Replacements in an antibody Fv against ClpS

An aspartate on a helix stands out at this site, offering a negative charge among histidines, tyrosines and small hydrophobic side chains. The target is ClpS, the adapter protein of the ATP-dependent Clp protease. Every structure and binding outcome here is computed, and nothing is measured.

Target sequence: MGLMNSATLPRADEDVDTRRAPETPWQTVVWNDPVNLMSYVTHVFRTYFGFSAQRAESLMLAVHHEGHAVVAEGAREQMELHVHAMHDYGLSATVRKAPE

Starting Fv: VH: QVQLQQSDAELVKPGASVKISCKASGYTFTSSIMHWAKQKPEQGLEWIGYIYPASGSTKYNEKFKGKATLTADKSSSTAYMQLNSLTSEDSAVYFCKRLTNKHWGQGTTLTVSS VL: DIQMTQSPASLSVSVGETVTITCRASENIDGLLAWYQQKQGKSPQLLVYAANILADGVPSRFSGSGSGTQYSLKINSLQSEDFGSYYCQHFVGLLFTFGGGTRLEIK

Predicted starting complex, target first:
Amino acid sequence: MGLMNSATLPRADEDVDTRRAPETPWQTVVWNDPVNLMSYVTHVFRTYFGFSAQRAESLMLAVHHEGHAVVAEGAREQMELHVHAMHDYGLSATVRKAPE
Amino acid sequence: QVQLQQSDAELVKPGASVKISCKASGYTFTSSIMHWAKQKPEQGLEWIGYIYPASGSTKYNEKFKGKATLTADKSSSTAYMQLNSLTSEDSAVYFCKRLTNKHWGQGTTLTVSS
Amino acid sequence: DIQMTQSPASLSVSVGETVTITCRASENIDGLLAWYQQKQGKSPQLLVYAANILADGVPSRFSGSGSGTQYSLKINSLQSEDFGSYYCQHFVGLLFTFGGGTRLEIK
């Protein structure tokens, strides 16, 4: 009947209202790349975004294993700023409209 | 290939204002955050703030709010820092730099003589 | 605000000696600390980031260490080109805080 009791559903670890929904439909997406070390990616996430070590590592692992991670959400102009900052750090990033 | 060329040294009187320029070349100026820092002899470096030239968006160290104003001219790829109400405490070398630490301007020396 | 206290303010040493420069943060900065070298009349150059990772092109005689509030830069077998000033720096969320600097002078 299936052994489906391993960690198949992650618990939400974000604050409930850190991302307000209204008028913020854009995302900054960081993409995996073969050049940058995982520890460097984690460092950039910690220093640029101010993420906790745990959250920065979680997002880095998503980049590495899922090929990408959404690292920010909000107004398009701010998300574009983040993309260009990621490019300055040598990371691959794009802006996209959040899924509805 | 990236260069940040700052304006020449300034000698000014207390109470005046000055505008220091930082002309960028070798990269897409509008797409890169520009930081500014102050260095007094014997007192080390202080962060002033940054500007994102594409939007003109800025953020300042609280210590420099009201003292410094950061602007950018996209057409000339030049960032500016204006310093107001100058005192001897403003005498320092001022640097522009990109977000990462690879590229710094050569520094602009400001002397406020009373 | 985080304050960075750097010591010593100056050192007079000879080529070939080993030196250690320290930096104390007013609160835990969890390894988010960099070291810079500045030659007279030049802009600062990155030596170490994330407390202990050497920047590209930096000689292996430089090393960084520390955690929490206490950090050190060590220079083994000092070379003539190593004289100048050294700064620690904390950077998070586009906000910088620098130490007061250490002048390293030839004896």
């Amino acid at each position: 009947m299936g052994l489906m009791n391993s960690a198949t559903l992650p618990r939400a670890d974000e604050d409930v209202d850190t991302r307000r929904a209204p008028e913020t439909p854009w995302q900054t997406v960081v993409w995996n790349d073969p050049v940058n070390l995982m520890s460097y990616v984690t460092h950039v996430f910690r220093t640029y975004f101010g993420f906790s070590a745990q959250r920065a590592e979680s997002l880095m692992l998503a980049v590495h294993h899922e090929g990408h991670a959404v690292v920010a959400e909000g107004a398009r102009e701010q998300m574009e700023l983040h993309v260009h900052a990621m490019h300055d750090y040598g990371l691959s990033a794009t802006v996209r409209k959040a899924p509805e | 290939q990236v260069q940040l060329q700052q304006s020449d040294a300034e000698l000014v009187k207390p109470g005046a204002s000055v505008k220091i320029s930082c002309k960028a070349s070798g990269y897409t100026f509008t797409s890169s955050i520009m930081h500014w820092a102050k260095q007094k002899p014997e007192q080390g470096l202080e962060w002033i703030g940054y500007i994102y030239p594409a939007s003109g968006s800025t953020k300042y160290n609280e210590k420099f709010k009201g003292k410094a104003t950061l602007t950018a001219d996209k057409s000339s790829s030049t960032a500016y820092m204006q310093l107001n109400s100058l005192t001897s405490e403003d005498s320092a070398v001022y640097f522009c730099k990109r977000l990462t630490n690879k590229h710094w301007g050569q520094g602009t020396t400001l002397t406020v003589s009373s | 605000d985080i304050q960075m206290t750097q010591s010593p303010a100056s050192l007079s040493v000879s080529v070939g000696e080993t030196v250690t420069i320290t930096c104390r943060a007013s609160e835990n900065i969890d390894g988010l600390l960099a070291w810079y070298q500045q030659k007279q009349g030049k802009s600062p150059q990155l030596l170490v980031y994330a407390a202990n990772i050497l920047a590209d092109g930096v000689p292996s005689r430089f090393s960084g260490s520390g955690s929490g509030t206490q950090y050190s830069l060590k220079i083994n077998s000092l070379q003539s080109e190593d004289f100048g000033s050294y700064y620690c720096q904390h950077f998070v969320g586009l906000l910088f805080t620098f130490g007061g600097g250490t002048r390293l002078e030839i004896k």

Numbering is sequential along each chain, not by an antibody scheme. H: and L: mark the binder's heavy and light chains, and unprefixed residues belong to the target. Each mutant is built on, and compared with, the best design so far, called the template.

In the starting model, that aspartate, Asp88, forms a salt bridge with H:Arg98 and a hydrogen bond with H:Ser32. The heavy chain also covers nearby Leu81, His84, Ala85 and Tyr89, while the light chain lies along the helix bearing Tyr40, His43, Arg46, Thr47 and Tyr48.

Mutant 1. The H:S32N, L:L32D, L:V92L mutant, modelled in complex with the target, is seemingly a much weaker binder. No reliable pose emerges. In the template, H:Ser32 hydrogen-bonds to Asp88, L:Leu32 rests against Arg46 and L:Val92 only grazes the target. An aspartate might seem to suit Arg46, but it removes a nonpolar surface, and the three effects cannot be separated.

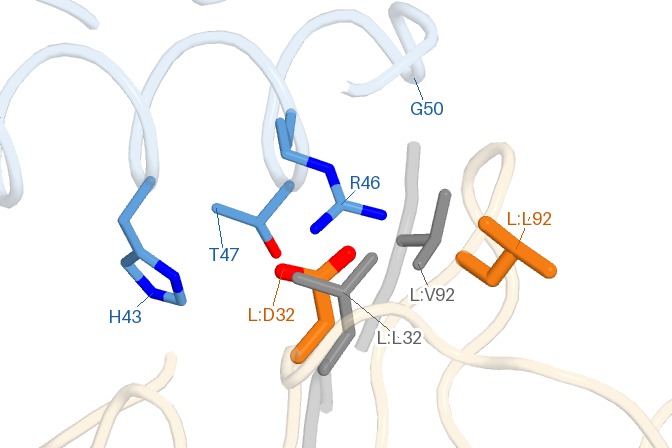
L:V92L and L:L32D, laid onto the template's pose near His43, Arg46, Thr47 and Gly50, with old side chains gray, new ones orange and target residues blue. Each close-up shows one of several predicted models, with close polar atoms joined by dashes; only those that persist from model to model count as bonds in the text.

Mutant 2. Binding is evaluated for L:D30R with L:G93I, a pair predicted to hurt it badly. The model cannot place this mutant with confidence. L:Asp30 in CDR-L1 forms a salt bridge with Arg46, so arginine would set like charges together. L:Gly93 in CDR-L3 bonds backbone to backbone with Thr47, a close approach that a branched side chain could obstruct.

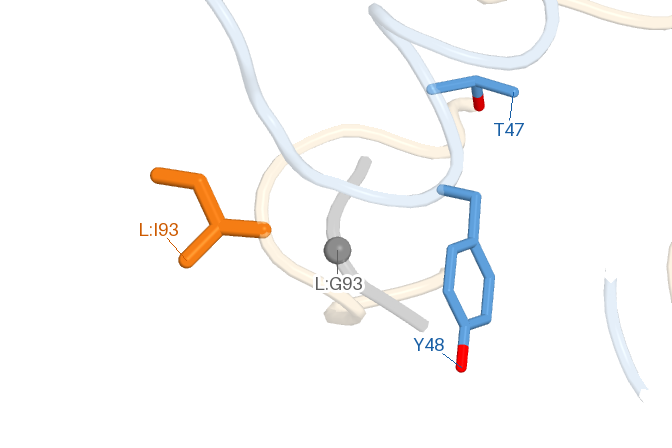
L:G93I, laid onto the template's pose beside Thr47 and Tyr48.

Mutant 3. Predicted binding after L:D30W and L:F91L: sharply reduced. The docking becomes uncertain. Tryptophan removes the charge facing Arg46 and adds bulk, while leucine removes the ring that lies against Thr47. Either could be responsible.

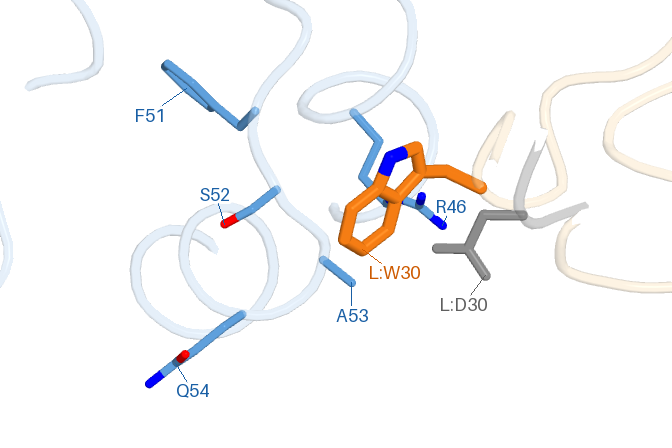
L:D30W, laid onto the template's pose near Arg46 and the stretch from Phe51 to Gln54.

Mutant 4. As far as predicted binding goes, H:S32K with L:D30Y is strongly detrimental. Lysine could in principle pair with Asp88, but no dependable pose supports this. It may be too long for a serine's place in CDR-H1, and the tyrosine meanwhile gives up the salt bridge to Arg46.

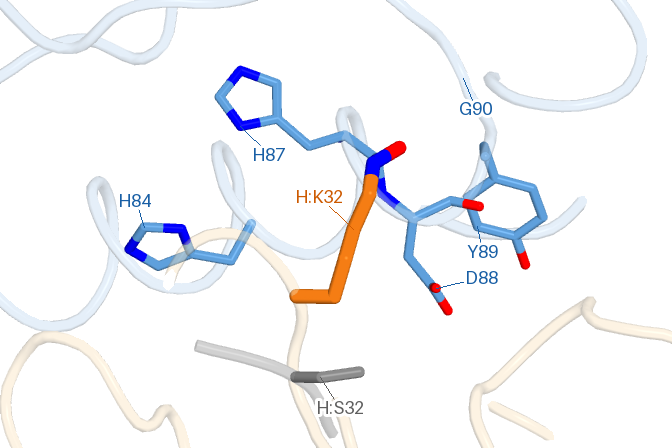
H:S32K with His84, His87, Asp88 and Tyr89.

Mutant 5. Modelled with the target, the H:S32G, L:D30P, L:L32M mutant appears to bind far more weakly. Its position on ClpS is unresolved. Glycine lacks the hydroxyl that reaches Asp88, proline drops a charge and constrains the backbone beside Arg46, and methionine reshapes the packing against that same arginine.

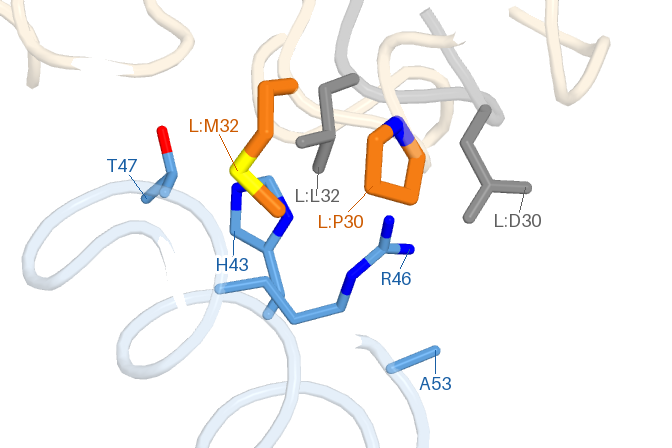
L:L32M and L:D30P, laid onto the template's pose near His43, Arg46, Thr47 and Ala53.

Mutant 6. Binding is evaluated for H:S31N, H:N101E and L:F91Q, which together are predicted to help. L:Gln91 keeps the backbone hydrogen bond to Thr47 and trades the ring's packing for a hydrogen bond to Tyr89, linking the two helices. H:Asn31 lies against His84 as serine did, and H:Glu101 makes no lasting contact. As the pose shifts, L:Gly93 gains a backbone bond to Tyr48, while some light-chain packing on Tyr40, His43 and Arg46 is lost. The glutamine is a plausible contributor but is not isolated. All three replacements enter the template.

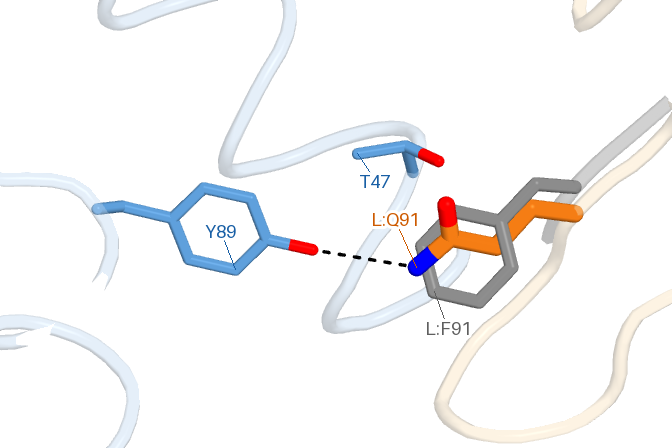
L:F91Q with Thr47 and Tyr89.

Mutant 7. Predicted binding after L:N52D and L:Q91Y: greatly reduced. No convincing complex forms in the model. L:Asn52 in CDR-L2 has no stable contact to lose, so suspicion falls on the tyrosine, whose rigid ring may be unable to reproduce the glutamine's link between Thr47 and Tyr89.

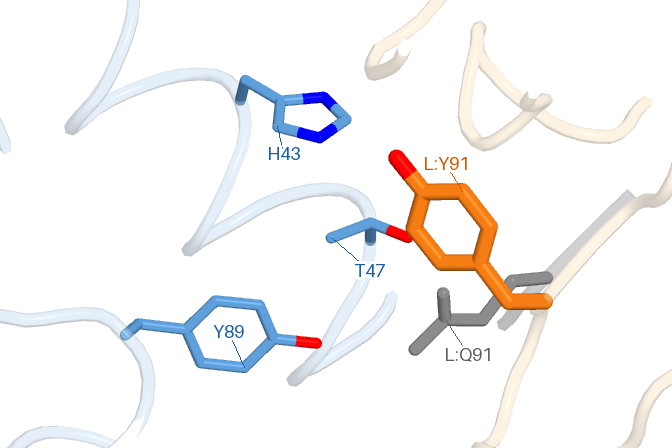
L:Q91Y, laid onto the template's pose near His43, Thr47 and Tyr89.

Mutant 8. As far as predicted binding goes, H:P53V with L:N52D is beneficial. Neither position steadily touches the target, before or after. Elsewhere, H:Ile33 gains packing on Ala85 and H:Leu99 on Asp88, while H:Ser32 loses its hydrogen bond to Asp88. Removing the proline may let CDR-H2 settle differently, but the contacts do not establish a cause. Both replacements are carried forward, and the tolerance of L:N52D here points further toward L:Q91Y in mutant 7.

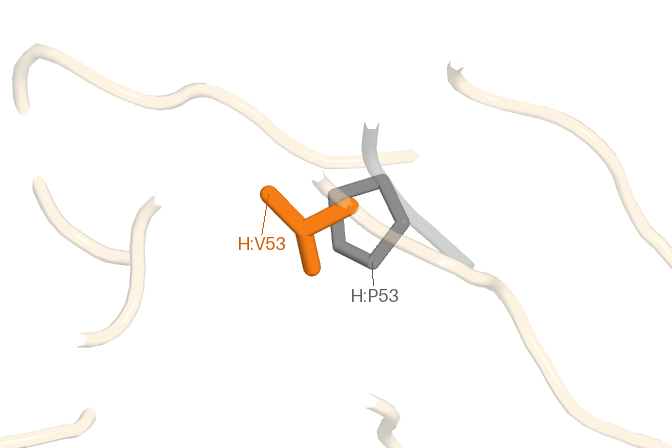
H:P53V, with no target residue close enough to be drawn.

Mutant 9. The H:Y52I, L:V92K mutant, modelled in complex, is seemingly a weaker binder. H:Tyr52 in CDR-H2 covers Leu81 and His84 and hydrogen-bonds to the histidine, whereas isoleucine keeps only the packing on His84. L:Lys92 loses the valine's faint touch on Thr47, Tyr48 and Gly50. The shifted pose brings new bonds to the Asp88 backbone but breaks the one between L:Asp30 and Arg46.

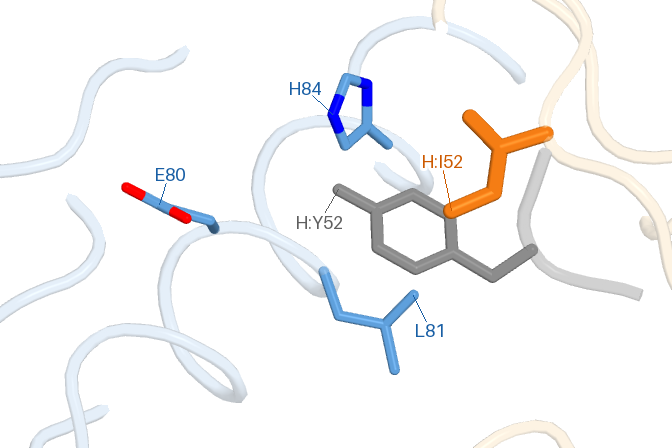
H:Y52I with Glu80, Leu81 and His84.

Mutant 10. Binding is evaluated for H:Y52L with L:V92M, which is predicted to hurt it. Leucine still packs against Leu81 and His84 but cannot form the hydrogen bond. L:Met92 reaches Gly50 and L:Leu32 gains contact with Thr47, yet the extra packing apparently does not make up for the missing tyrosine.

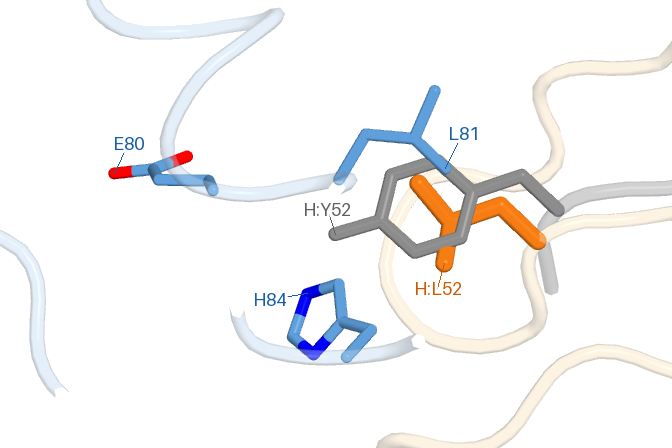
H:Y52L with Glu80, Leu81 and His84.

Mutant 11. Predicted binding after H:Y52F and L:L94F: much reduced. The model finds no trustworthy arrangement. H:Phe52 keeps the ring but lacks the hydroxyl available to His84. L:Leu94 sits against Tyr48 and Leu81, where a larger, flat side chain may not fit.

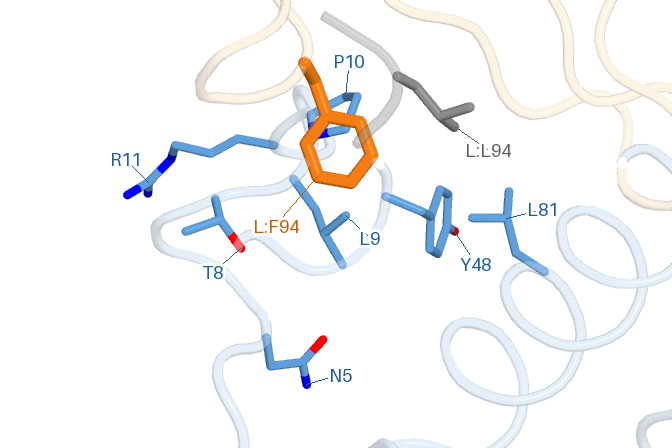
L:L94F, laid onto the template's pose near Tyr48, Leu81 and N-terminal target residues including Leu9 and Pro10.

Mutant 12. As far as predicted binding goes, H:N31R with H:T100G is beneficial. H:Arg31 keeps the packing on His84 and adds a hydrogen bond, as suits a long side chain with a polar tip. H:Gly100 only brushes Asp88 and Tyr89, like the threonine, but may give CDR-H3 more freedom. The pose shifts, and H:Ile33 gains packing on Leu81, L:Leu32 on Thr47 and L:Ala50 on His43, while H:Leu99 leaves Tyr48. The pair shares the credit and joins the template.

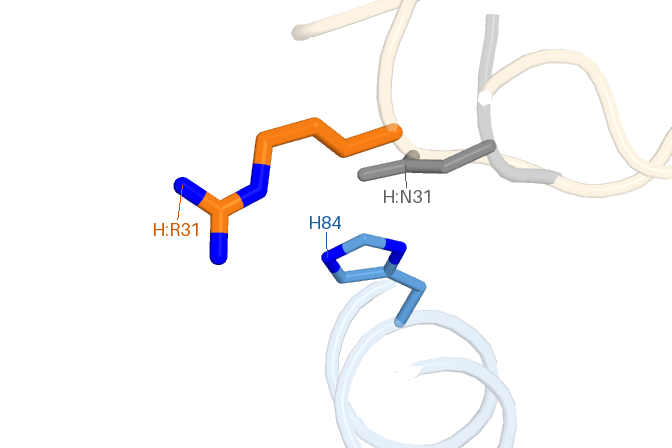
H:N31R with His84.

Mutant 13. The H:Y52L, L:E27D mutant, modelled with the target, is seemingly a far weaker binder. Leucine again keeps the packing and loses the hydrogen bond to His84, while neither acid at L:27 holds a contact. The pose moves, adding heavy-chain contacts with His84 but costing light-chain packing on Tyr40 and His43, along with that of L:Leu32 on Thr47. The local contacts do not explain why the drop is steeper than in mutant 10.

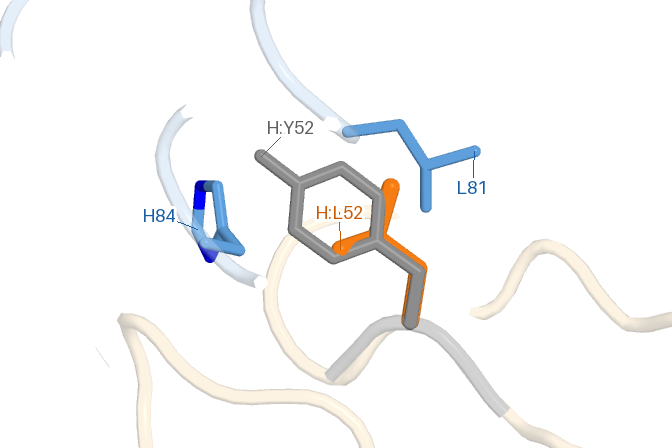
H:Y52L with Leu81 and His84, the template laid onto the mutant's pose.

Mutant 14. Binding is evaluated for H:S32D, L:N28G and L:L32T, which are predicted to hurt it severely. No pose can be assigned with confidence. H:Ser32 now only skims His84 and Asp88, but an aspartate there could repel Asp88. Threonine offers less nonpolar surface than L:Leu32 for covering Arg46 and Thr47. L:Asn28 has no regular contact, though glycine could loosen its loop.

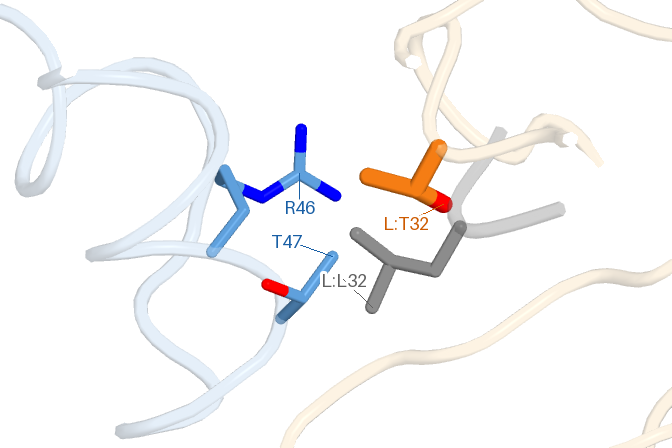
L:L32T with Arg46 and Thr47.

Mutant 15. Predicted binding after H:R31L, L:D30E and L:Q91E: strongly reduced. H:Leu31 packs on His84 without hydrogen-bonding to it, while L:Glu30 preserves the backbone bond to Arg46. L:Glu91 loses the glutamine's bonds to Thr47 and Tyr89, perhaps because a charged group that cannot donate a hydrogen bond suits this spot poorly. The shifted pose also breaks a hydrogen bond that H:Glu101 makes to His43 in the current template.

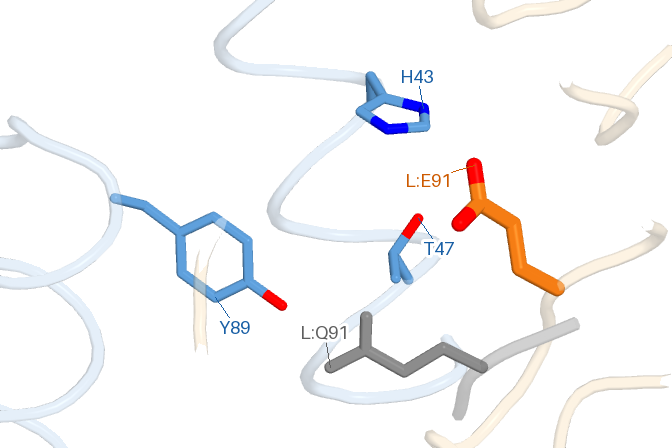
L:Q91E with His43, Thr47 and Tyr89.

Mutant 16. As far as predicted binding goes, H:R31S with L:L32N is detrimental. H:Ser31 still lies against His84, but a backbone hydrogen bond takes the place of the arginine's side-chain bond. L:Asn32 makes only glancing contact with Arg46 and Thr47, where leucine packs. L:Gln91 picks up packing on Thr47, apparently too little to compensate.

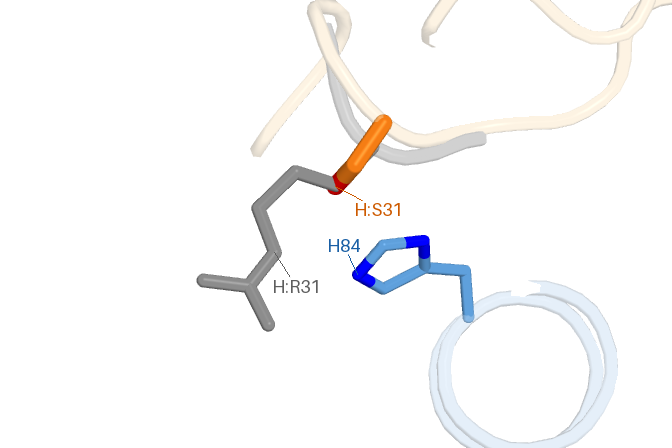
H:R31S with His84.

Mutant 17. Modelled in complex, the H:R31S, H:G100T, H:E101N mutant is seemingly a weaker binder. All three positions revert to their starting residues. H:Ser31 makes no hydrogen bond to His84, H:Thr100 stays marginal, and H:Asn101 loses the glutamate's bond to His43 and its packing on Tyr89. The pose shifts, returning H:Leu99 to Tyr48 but costing H:Arg98 its packing on Asp88. This suggests that the longer polar side chains reach partners the shorter ones miss.

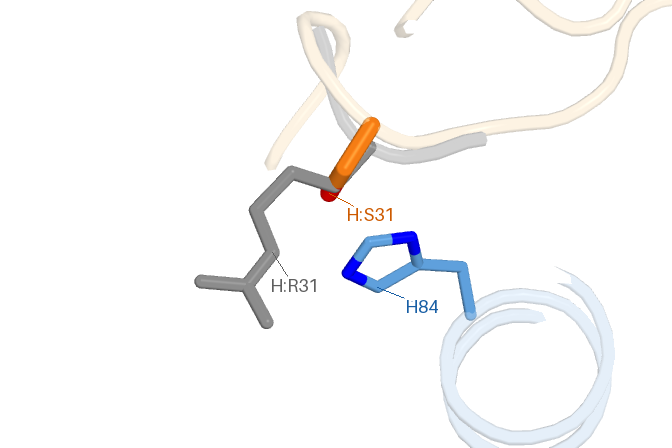
H:R31S beside His84.

Mutant 18. Binding is evaluated for H:S32L with H:Y52F, a pair predicted to hurt it greatly. The Fv adopts a different pose. H:Leu32 presses nonpolar bulk against the charged Asp88, and H:Phe52 keeps Leu81 but loses all hold on His84. Either change could drive the rearrangement.

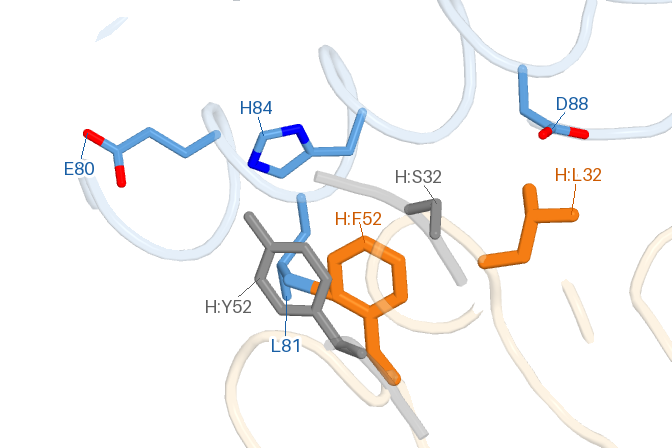
H:Y52F and H:S32L with Glu80, Leu81, His84 and Asp88.

The best design overall is mutant 12, which is predicted to bind far better than the starting Fv and has a confidently modelled interface. It carries H:S31R, H:P53V, H:T100G, H:N101E, L:N52D and L:F91Q.

Final Fv: VH: QVQLQQSDAELVKPGASVKISCKASGYTFTRSIMHWAKQKPEQGLEWIGYIYVASGSTKYNEKFKGKATLTADKSSSTAYMQLNSLTSEDSAVYFCKRLGEKHWGQGTTLTVSS VL: DIQMTQSPASLSVSVGETVTITCRASENIDGLLAWYQQKQGKSPQLLVYAADILADGVPSRFSGSGSGTQYSLKINSLQSEDFGSYYCQHQVGLLFTFGGGTRLEIK

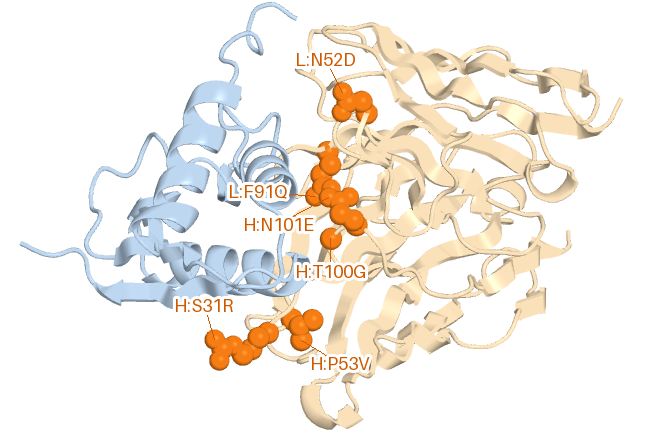
The whole final complex, with the target pale blue, the binder pale orange and side chains that differ from the start shown as orange spheres.

The predictions favor a binder that spans both helices with well-placed hydrogen bonds and moderate nonpolar packing, although every replacement is tested in company, so single-position preferences remain inferences. On one helix, Asp88 takes a positive partner, H:Arg98, and the aliphatic H:Ile33 and H:Leu99 together cover Leu81, Ala85 and Tyr89. His84 favors side chains that both pack and hydrogen-bond, as H:Arg31 and H:Tyr52 do. Between the helices, a neutral amide at L:91 links Thr47 to Tyr89, and a glutamate at H:101 reaches His43 and Tyr89. Along the other helix, the models favor aspartate at L:30 and leucine at L:32 beside Arg46, glycine at L:93 for backbone bonds to Thr47 and Tyr48, and leucine at L:94 against Tyr48, with L:Tyr49 and L:Ala50 covering His43.

The predictions weigh against purely hydrophobic substitutes for H:Tyr52, smaller polar residues at L:32, an acid or a tyrosine at L:91, and added bulk at L:93 or L:94. Every mutant that alters H:Ser32 or L:Asp30 also fares much worse in the models, so both are best left as they are.